Target: I78 family peptidase inhibitor from *Sphingomonas* (possibly one domain of it), numbered along the chain shown: MMKAFPLVALTLLACAPQPPLPGPAGKACSTARLGKLTGKVATVGLANEALKRSGATTSRAIGPGDAVTMDYRADRLNIHLDAKGNVDHFTCG
Starting binder: a nanobody, numbered sequentially rather than by an antibody scheme: QVQLVESGGGLVQAGGSLRLSCAASGNIYFIDSMGWYRQTPGSQRELVATIPGAPGAGAGNTNYVDSVKGRFTISGDNAKNTVYLQMSSLKPEDTAVYYCNLRTLDLSSGRYYDYWGQGTQVTVSS

The predicted pose of the binder on its target:
Amino acid sequence: MMKAFPLVALTLLACAPQPPLPGPAGKACSTARLGKLTGKVATVGLANEALKRSGATTSRAIGPGDAVTMDYRADRLNIHLDAKGNVDHFTCG
Amino acid sequence: QVQLVESGGGLVQAGGSLRLSCAASGNIYFIDSMGWYRQTPGSQRELVATIPGAPGAGAGNTNYVDSVKGRFTISGDNAKNTVYLQMSSLKPEDTAVYYCNLRTLDLSSGRYYDYWGQGTQVTVSS
Repeated sequence: MMKAFPLVALTLLACAPQPPLPGPAGKACSTARLGKLTGKVATVGLANEALKRSGATTSRAIGPGDAVTMDYRADRLNIHLDAKGNVDHFTCG
Repeated sequence: QVQLVESGGGLVQAGGSLRLSCAASGNIYFIDSMGWYRQTPGSQRELVATIPGAPGAGAGNTNYVDSVKGRFTISGDNAKNTVYLQMSSLKPEDTAVYYCNLRTLDLSSGRYYDYWGQGTQVTVSS
């Protein structure tokens, strides 16, 4: 009588990118919880907190008059700065 | 572009006090830390105190070299982009050139950049 042996599924390292979750609460990027961060000095700590609150996985800084790319990234937080280096506002994209 | 200017150094007797100031100007984004370092002739620059984040960030995350704990206090003033080092109970071994440091993070490259002032002399006589 041969014993049944368990079949272990092979884990494949598939580097397929996950689609970001745009839009409402629970999605990849939301600005709903960022209002208290506006007007503050743009520090590394602020950027990390904003990422955490927004659910975004990446961020970029946008200074006054910067040209921005037309690409849309649903999981990216845009941190818009004023001329003094304070946070002016946030957008997702 | 980024400029750091230290002031407040000088000659003081042992047991005395000094307050160093560092005013930062220019395009300063995504500050990782500010701090004070000191150097004596023939030695490498050594850390004295750091404060993470912007001037005026919470002091609970500050770091001091052991030899100055309880005697020196780092603090900041966001309105002036200024960091301070309050030095008390000064000893002759505190004699050095004190340098202000600003470390920033470029979010797009992930690179850190260090900026330094020209230094201010502190001399503690016995």

The structures and binding outcomes here are all computed estimates, drawn from modelled interfaces; none has been measured.

## Round 1: position 30

Is binding gained or reduced with F30I? Phe30, in the binder's CDR1, lies against the target's Ala42, Thr43, Ala47, Ala61, Ile79 and Leu81, and its backbone hydrogen-bonds with that of Ala42.

Prediction: Gained, by a large margin. Ile30 keeps the backbone bond and the contacts with Ala42, Thr43, Ala47 and Ala61, gives up Ile79 and Leu81, and gains Val44. A smaller, aliphatic side chain may suit this patch of mostly small residues better than an aromatic ring. The mutation is carried forward.

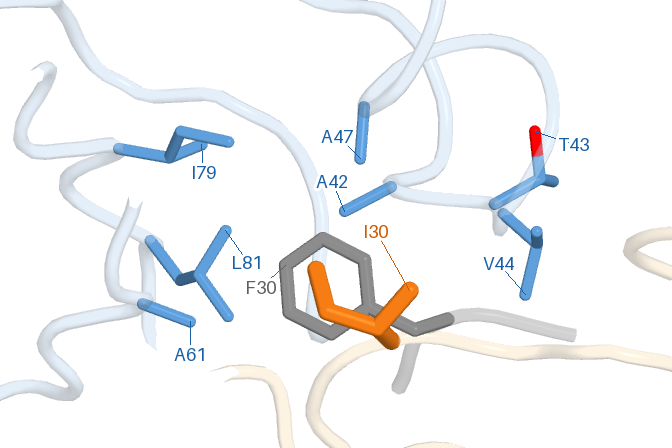
F30I, with the old side chain gray, the new one orange and target residues, including Ala42, Val44, Ala47 and Leu81, in blue. These views use one predicted model apiece and draw its polar contacts as dashes; a bond that most other predictions lack is treated as absent in the text.

## Round 2: positions 30 and 32

When you have a moment, I would like to know how the I30F, D32E variant compares with the parent sequence in its affinity for the target. Ile30 now sits on Ala42, Thr43, Val44, Ala47 and Ala61; Asp32, also in CDR1, rests against Val44.

Prediction: It falls far short of the parent. The model offers no reliable placement for either new side chain, so contacts can't explain the drop. I30F undoes round 1, which may account for some of it, but the share due to D32E is unknown. Neither mutation is kept.

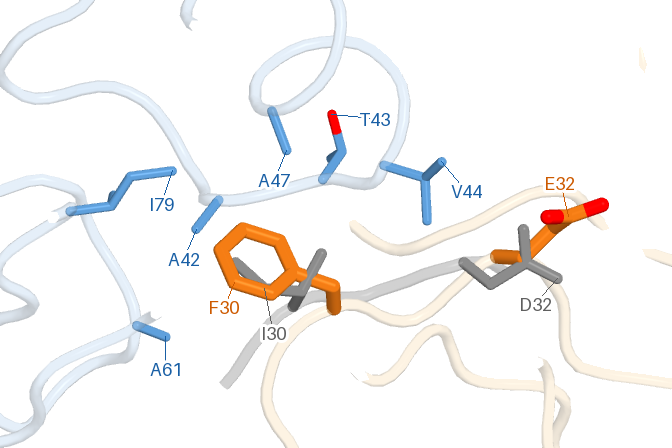
I30F and D32E, shown with target residues including Ala42, Val44, Ala47 and Ala61.

## Round 3: positions 31 and 105

In a hypothetical where the parent sequence acquires I31V and L105F, which direction would binding move? Ile31 in CDR1 pairs backbone to backbone with the target's Ala42 and Val44, while Leu105 in CDR3 touches Val44.

Prediction: Downward, most likely, and a long way. The variant's pose is too uncertain to read contacts from. One mutation trims a side chain and the other adds a bulky ring, but the pair can't be separated. The parent stands.

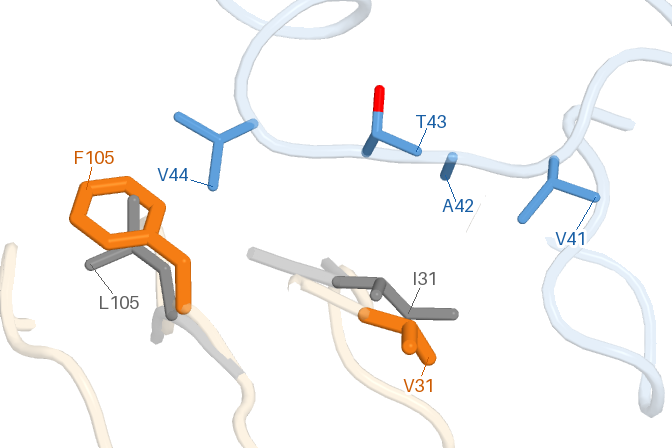
I31V and L105F, shown with target residues Val41, Ala42, Thr43 and Val44.

## Round 4: positions 32 and 108

Characterise the binding outcome of D32E with S108K. Asp32 leans on the target's Val44, and Ser108 in CDR3 makes only marginal contact with Arg60.

Prediction: Badly impaired binding. Again no trustworthy pose emerges. One possible reason is charge: S108K puts a positive side chain near the positive Arg60. D32E keeps its charge but is longer, and its part in the loss stays open. Both are dropped.

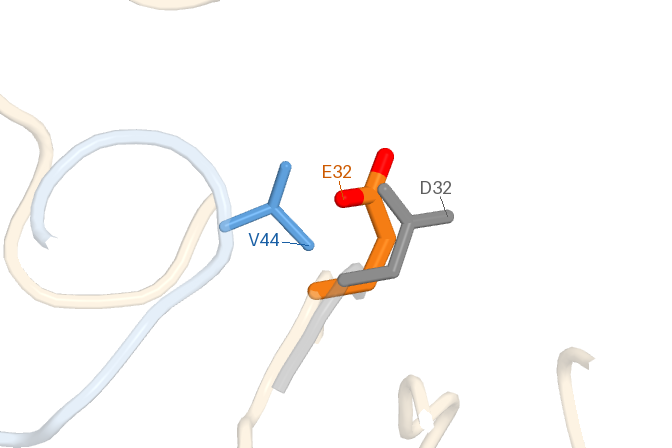
D32E, shown with target residue Val44.

## Round 5: positions 29 and 32

Is binding gained or reduced with Y29F and D32Y together? Tyr29 in CDR1 touches the target's Gly63, Asp66 and Leu81 and hydrogen-bonds to Asp66. Asp32 contacts Val44.

Prediction: Reduced, and heavily. The modelled pose is not dependable, so the new contacts are unknown. Phenylalanine has no hydroxyl with which to hydrogen-bond to Asp66, which may hurt, but D32Y also swaps a small charged residue for a large aromatic one. The parent sequence is unchanged.

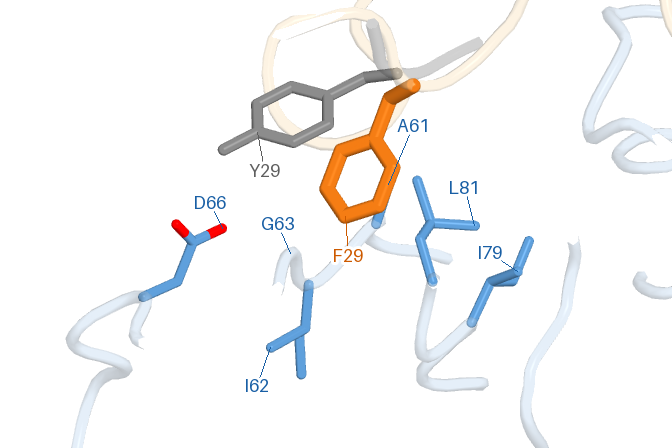
Y29F, laid onto the parent's pose, with target residues including Ala61, Gly63, Asp66 and Leu81.

## Round 6: position 29

When you have a moment, I would like to know how the Y29K variant compares with the parent sequence in its affinity for the target. Tyr29 still touches Gly63, Asp66 and Leu81, with its hydrogen bond to Asp66.

Prediction: It matches the parent closely. Lys29 lies on Ala61 and Leu81 and forms a salt bridge with Asp66. A positive charge facing a negative one probably makes up for the lost tyrosine contacts. With no clear gain, tyrosine stays.

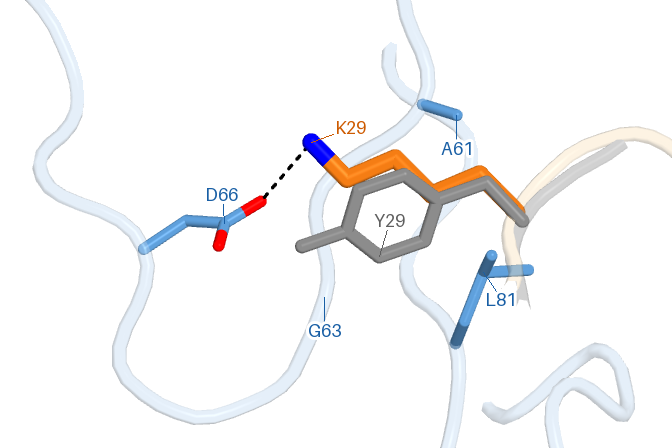
Y29K, shown with target residues Ala61, Gly63, Asp66 and Leu81.

## Round 7: positions 29 and 107

In a hypothetical where the parent sequence acquires Y29K and L107S, which direction would binding move? Tyr29 makes the contacts just described, and Leu107 in CDR3 covers the target's Ala47, Ser59 and Arg60.

Prediction: Downward, most likely. Lys29 repeats its salt bridge with Asp66, while Ser107 keeps only a side-chain hydrogen bond to the backbone of Ser59. Since Y29K alone is predicted neutral, the loss points to L107S, probably because serine is too small and polar to replace leucine's nonpolar contact. Neither is kept.

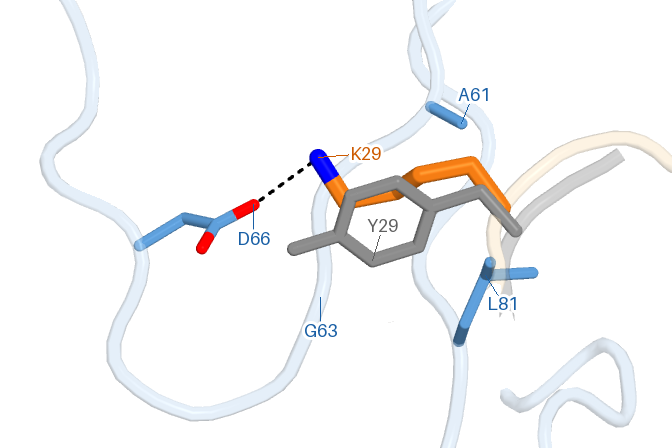
Y29K, shown with target residues Ala61, Gly63, Asp66 and Leu81.

## Round 8: positions 54 and 107

Characterise the binding outcome of A54V with L107Y. Ala54 in CDR2 sits against the target's Val41; Leu107 covers Ala47, Ser59 and Arg60.

Prediction: Severely impaired binding. The model does not settle on a pose, so no contact accounts for the result. Both mutations add bulk, which may crowd the interface, but which one matters more can't be told. The parent stands.

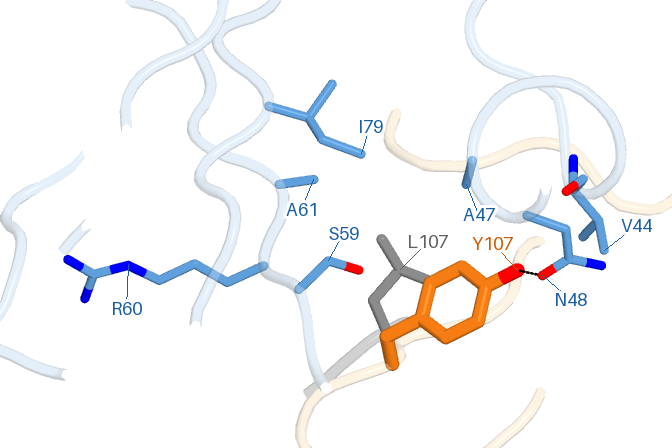
L107Y, shown with target residues including Ala47, Ser59, Arg60 and Ala61.

## Round 9: positions 30 and 108

Is binding gained or reduced with I30F and S108N? Ile30 contacts Ala42, Thr43, Val44, Ala47 and Ala61, and Ser108 only grazes Arg60.

Prediction: Reduced, plainly. Phe30 recovers Ile79 and Leu81 but loses Val44, and Tyr29 loses its hydrogen bond to Asp66. Asn108 gains a side-chain hydrogen bond to the backbone of Ala61, yet this doesn't rescue the variant. The result agrees with round 1's preference for isoleucine, though S108N may contribute. Both are dropped.

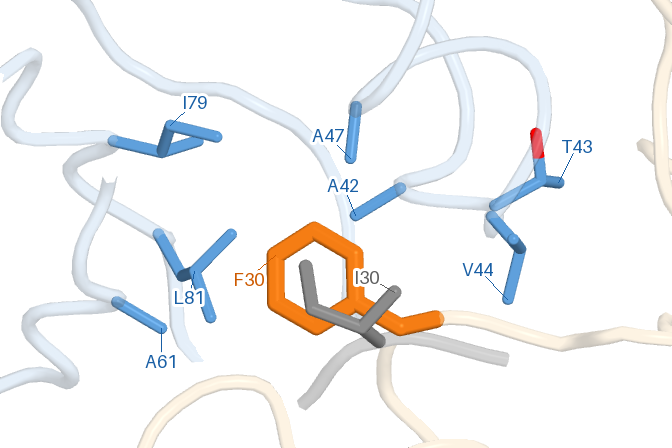
I30F, shown with target residues including Ala42, Val44, Ala47, Ile79 and Leu81.

## Round 10: positions 27 and 105

When you have a moment, I would like to know how the N27Q, L105K variant compares with the parent sequence in its affinity for the target. Asn27 in CDR1 has no lasting contact with the target, and Leu105 touches Val44.

Prediction: It outperforms the parent. Gln27's side chain hydrogen-bonds to the backbone of Asp82, plausibly because glutamine is longer than asparagine. Lys105 still contacts Val44, perhaps through the nonpolar part of its chain. The gain belongs to the pair, and both mutations join the parent sequence.

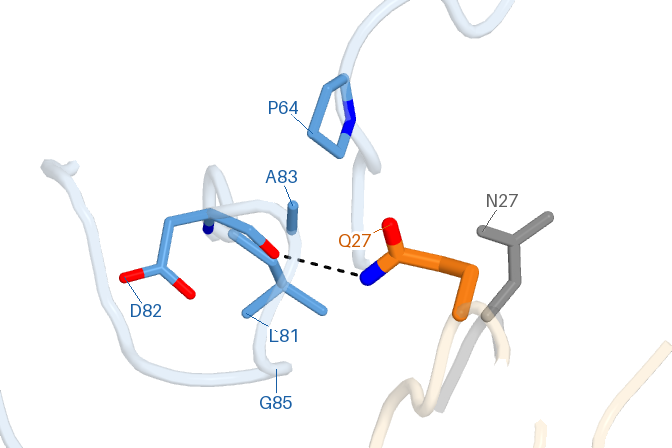
N27Q, shown with target residues including Pro64, Leu81, Asp82 and Gly85.

## Round 11: positions 56 and 107

In a hypothetical where the parent sequence acquires G56Y and L107E, which direction would binding move? Gly56 in CDR2 has a fleeting contact with the target's Lys40, and Leu107 covers Ala47, Ser59 and Arg60.

Prediction: Downward, most likely, and steeply. No dependable pose is available. L107E places a charge where a nonpolar side chain met Ala47, a likely cost, but G56Y also adds a large ring and could share the blame. Neither is kept.

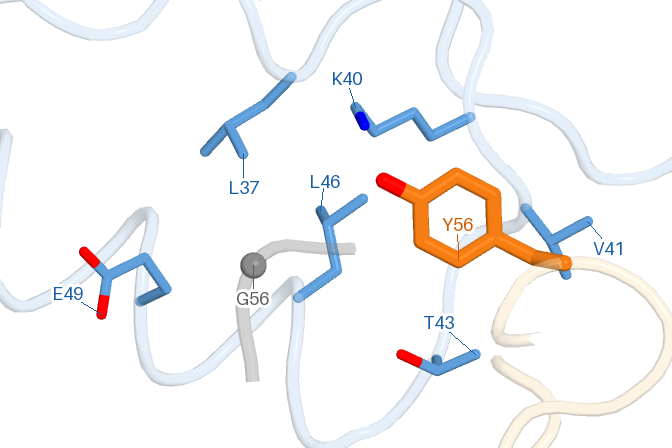
G56Y, laid onto the parent's pose, with target residues including Lys40, Val41, Thr43 and Glu49.

## Round 12: positions 28 and 53

Characterise the binding outcome of I28L with G53R. Ile28 in CDR1 lightly meets the target's Leu81 and Gly85, and Gly53 in CDR2 brushes Thr43.

Prediction: Strongly impaired binding. Leu28 keeps only a light touch on Leu81, while Arg53's backbone hydrogen-bonds to Thr43. The whole pose shifts: Tyr29 loses Gly63 and Leu81, and the framework residue Asn78 loses Val41. Arginine's bulk in place of glycine may drive the shift, but the pair leaves this unproven. The parent stands.

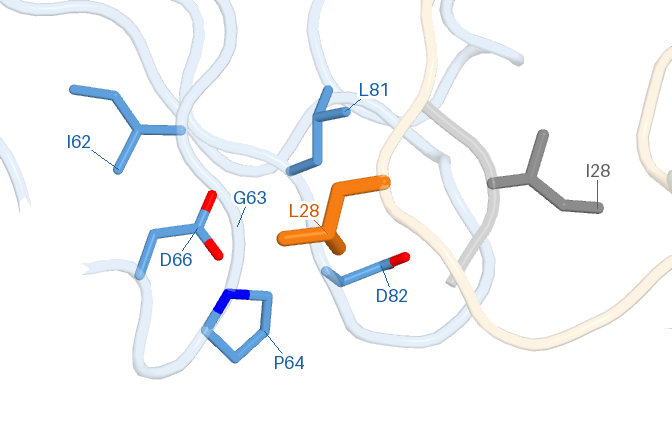
I28L, shown with target residues including Gly63, Asp66, Leu81 and Asp82.

## Round 13: positions 52 and 107

Is binding gained or reduced with P52I and L107M? Pro52 in CDR2 has no steady contact with the target, and Leu107 covers Ala47, Ser59 and Arg60.

Prediction: Gained, plainly. Met107 keeps Ala47 but gives up Ser59 and Arg60. Ile52 still has no steady contact, although neighbouring Ala54 now rests on Val41. Methionine keeps position 107 nonpolar, but the contacts don't fully explain the improvement or divide it between the two. Both are carried forward.

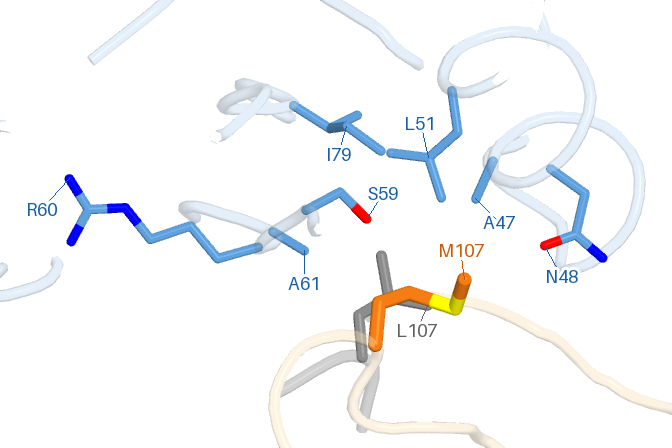
L107M, shown with target residues including Ala47, Leu51, Ser59 and Arg60.

## Round 14: positions 29 and 53

When you have a moment, I would like to know how the Y29D, G53N variant compares with the parent sequence in its affinity for the target. Tyr29 now touches Ala61, Asp66 and Leu81, with its hydrogen bond to Asp66; Gly53 brushes Thr43.

Prediction: It falls far short of the parent. Asp29 makes only faint contact with Ala42, Ala61 and Leu81, and Asn53 merely brushes Thr43 as before. A negative residue near the target's negative Asp66 is likely repelled, though G53N can't be cleared. Both are dropped.

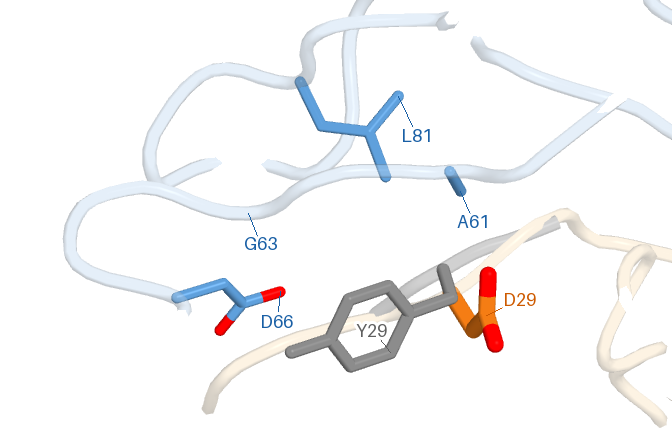
Y29D, shown with target residues Ala61, Gly63, Asp66 and Leu81.

## Round 15: positions 27 and 30

In a hypothetical where the parent sequence acquires Q27N and I30F, which direction would binding move? Gln27's side chain hydrogen-bonds to the backbone of Asp82, and Ile30 sits on Thr43, Val44 and Ala61.

Prediction: Downward, most likely, by a large step. Asn27 loses the bond to Asp82. Phe30 touches more of the target, adding Ala42, Ala47 and Ile79, yet the prediction worsens, so counting contacts is a poor guide here. Both mutations restore starting residues, and their shares can't be split. The parent stands.

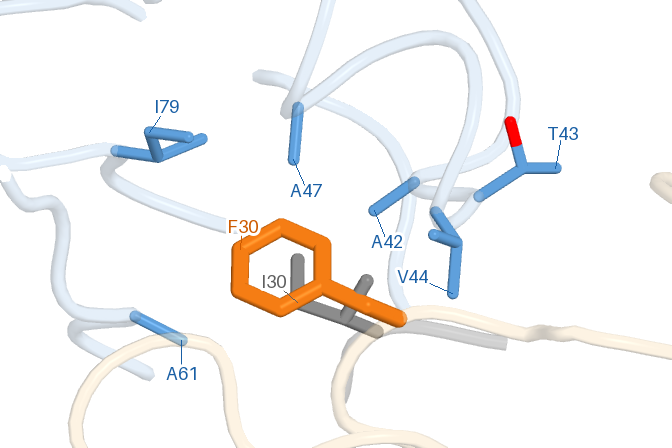
I30F, shown with target residues including Ala42, Val44, Ala47 and Ile79.

## Round 16: positions 29 and 30

Characterise the binding outcome of Y29F with I30L. Tyr29 contacts Ala61, Asp66 and Leu81 and hydrogen-bonds to Asp66, while Ile30 sits on Thr43, Val44 and Ala61.

Prediction: Greatly impaired binding. Phe29 lies on Ala61, Gly63 and Leu81 but loses Asp66, as expected without a hydroxyl. Leu30 gains Ala42 and Ala47 and loses Val44. Leucine is as nonpolar as isoleucine and no larger, so the missing hydrogen bond is the clearer suspect, but I30L may also matter. Neither is kept.

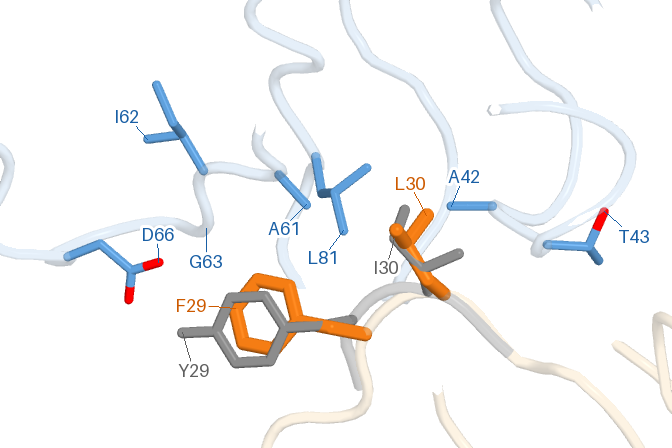
Y29F and I30L, shown with target residues including Ala42, Thr43, Asp66 and Leu81.

## Which sequence ends up best?

The best design is the parent sequence left by round 13, with N27Q, F30I, P52I, L105K and L107M. It is predicted to bind far better than the starting nanobody.

Final binder: QVQLVESGGGLVQAGGSLRLSCAASGQIYIIDSMGWYRQTPGSQRELVATIIGAPGAGAGNTNYVDSVKGRFTISGDNAKNTVYLQMSSLKPEDTAVYYCNLRTKDMSSGRYYDYWGQGTQVTVSS

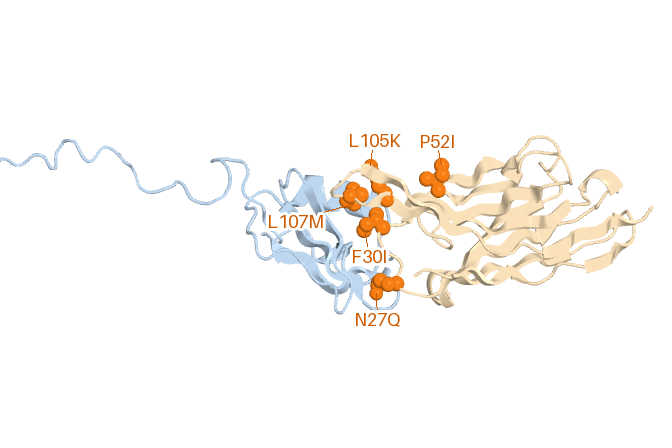
The whole final complex, with the target pale blue, the binder pale orange and the side chains that differ from the start as orange spheres.

## What does this target want from a binder?

The predictions favor a CDR1 that does most of the work. Position 30 wants isoleucine against Thr43, Val44 and Ala61: phenylalanine is worse in every comparison, though only round 1 tests it alone, and leucine fails only alongside Y29F. Position 29 wants a partner for Asp66, either tyrosine's hydrogen bond or lysine's positive charge; phenylalanine and aspartate both do badly, each in a pair. Glutamine at 27 can reach the backbone of Asp82, and its gain comes together with L105K.

Ile31 and Asp32 are best left alone, since every variant including a change there fares far worse, though never in isolation. In CDR3, position 107 favors a flexible nonpolar side chain, leucine or methionine, over Ala47. Serine looks too small and polar, while tyrosine and glutamate fail in company. Position 105 accepts lysine beside Val44, whereas phenylalanine does poorly when paired with I31V.

In CDR2, added bulk at 53, 54 or 56 is a risk, again judged only from pairs, while P52I belongs to a successful pair without touching the target steadily. Above all, the predictions favor well-matched chemistry over sheer number of contacts.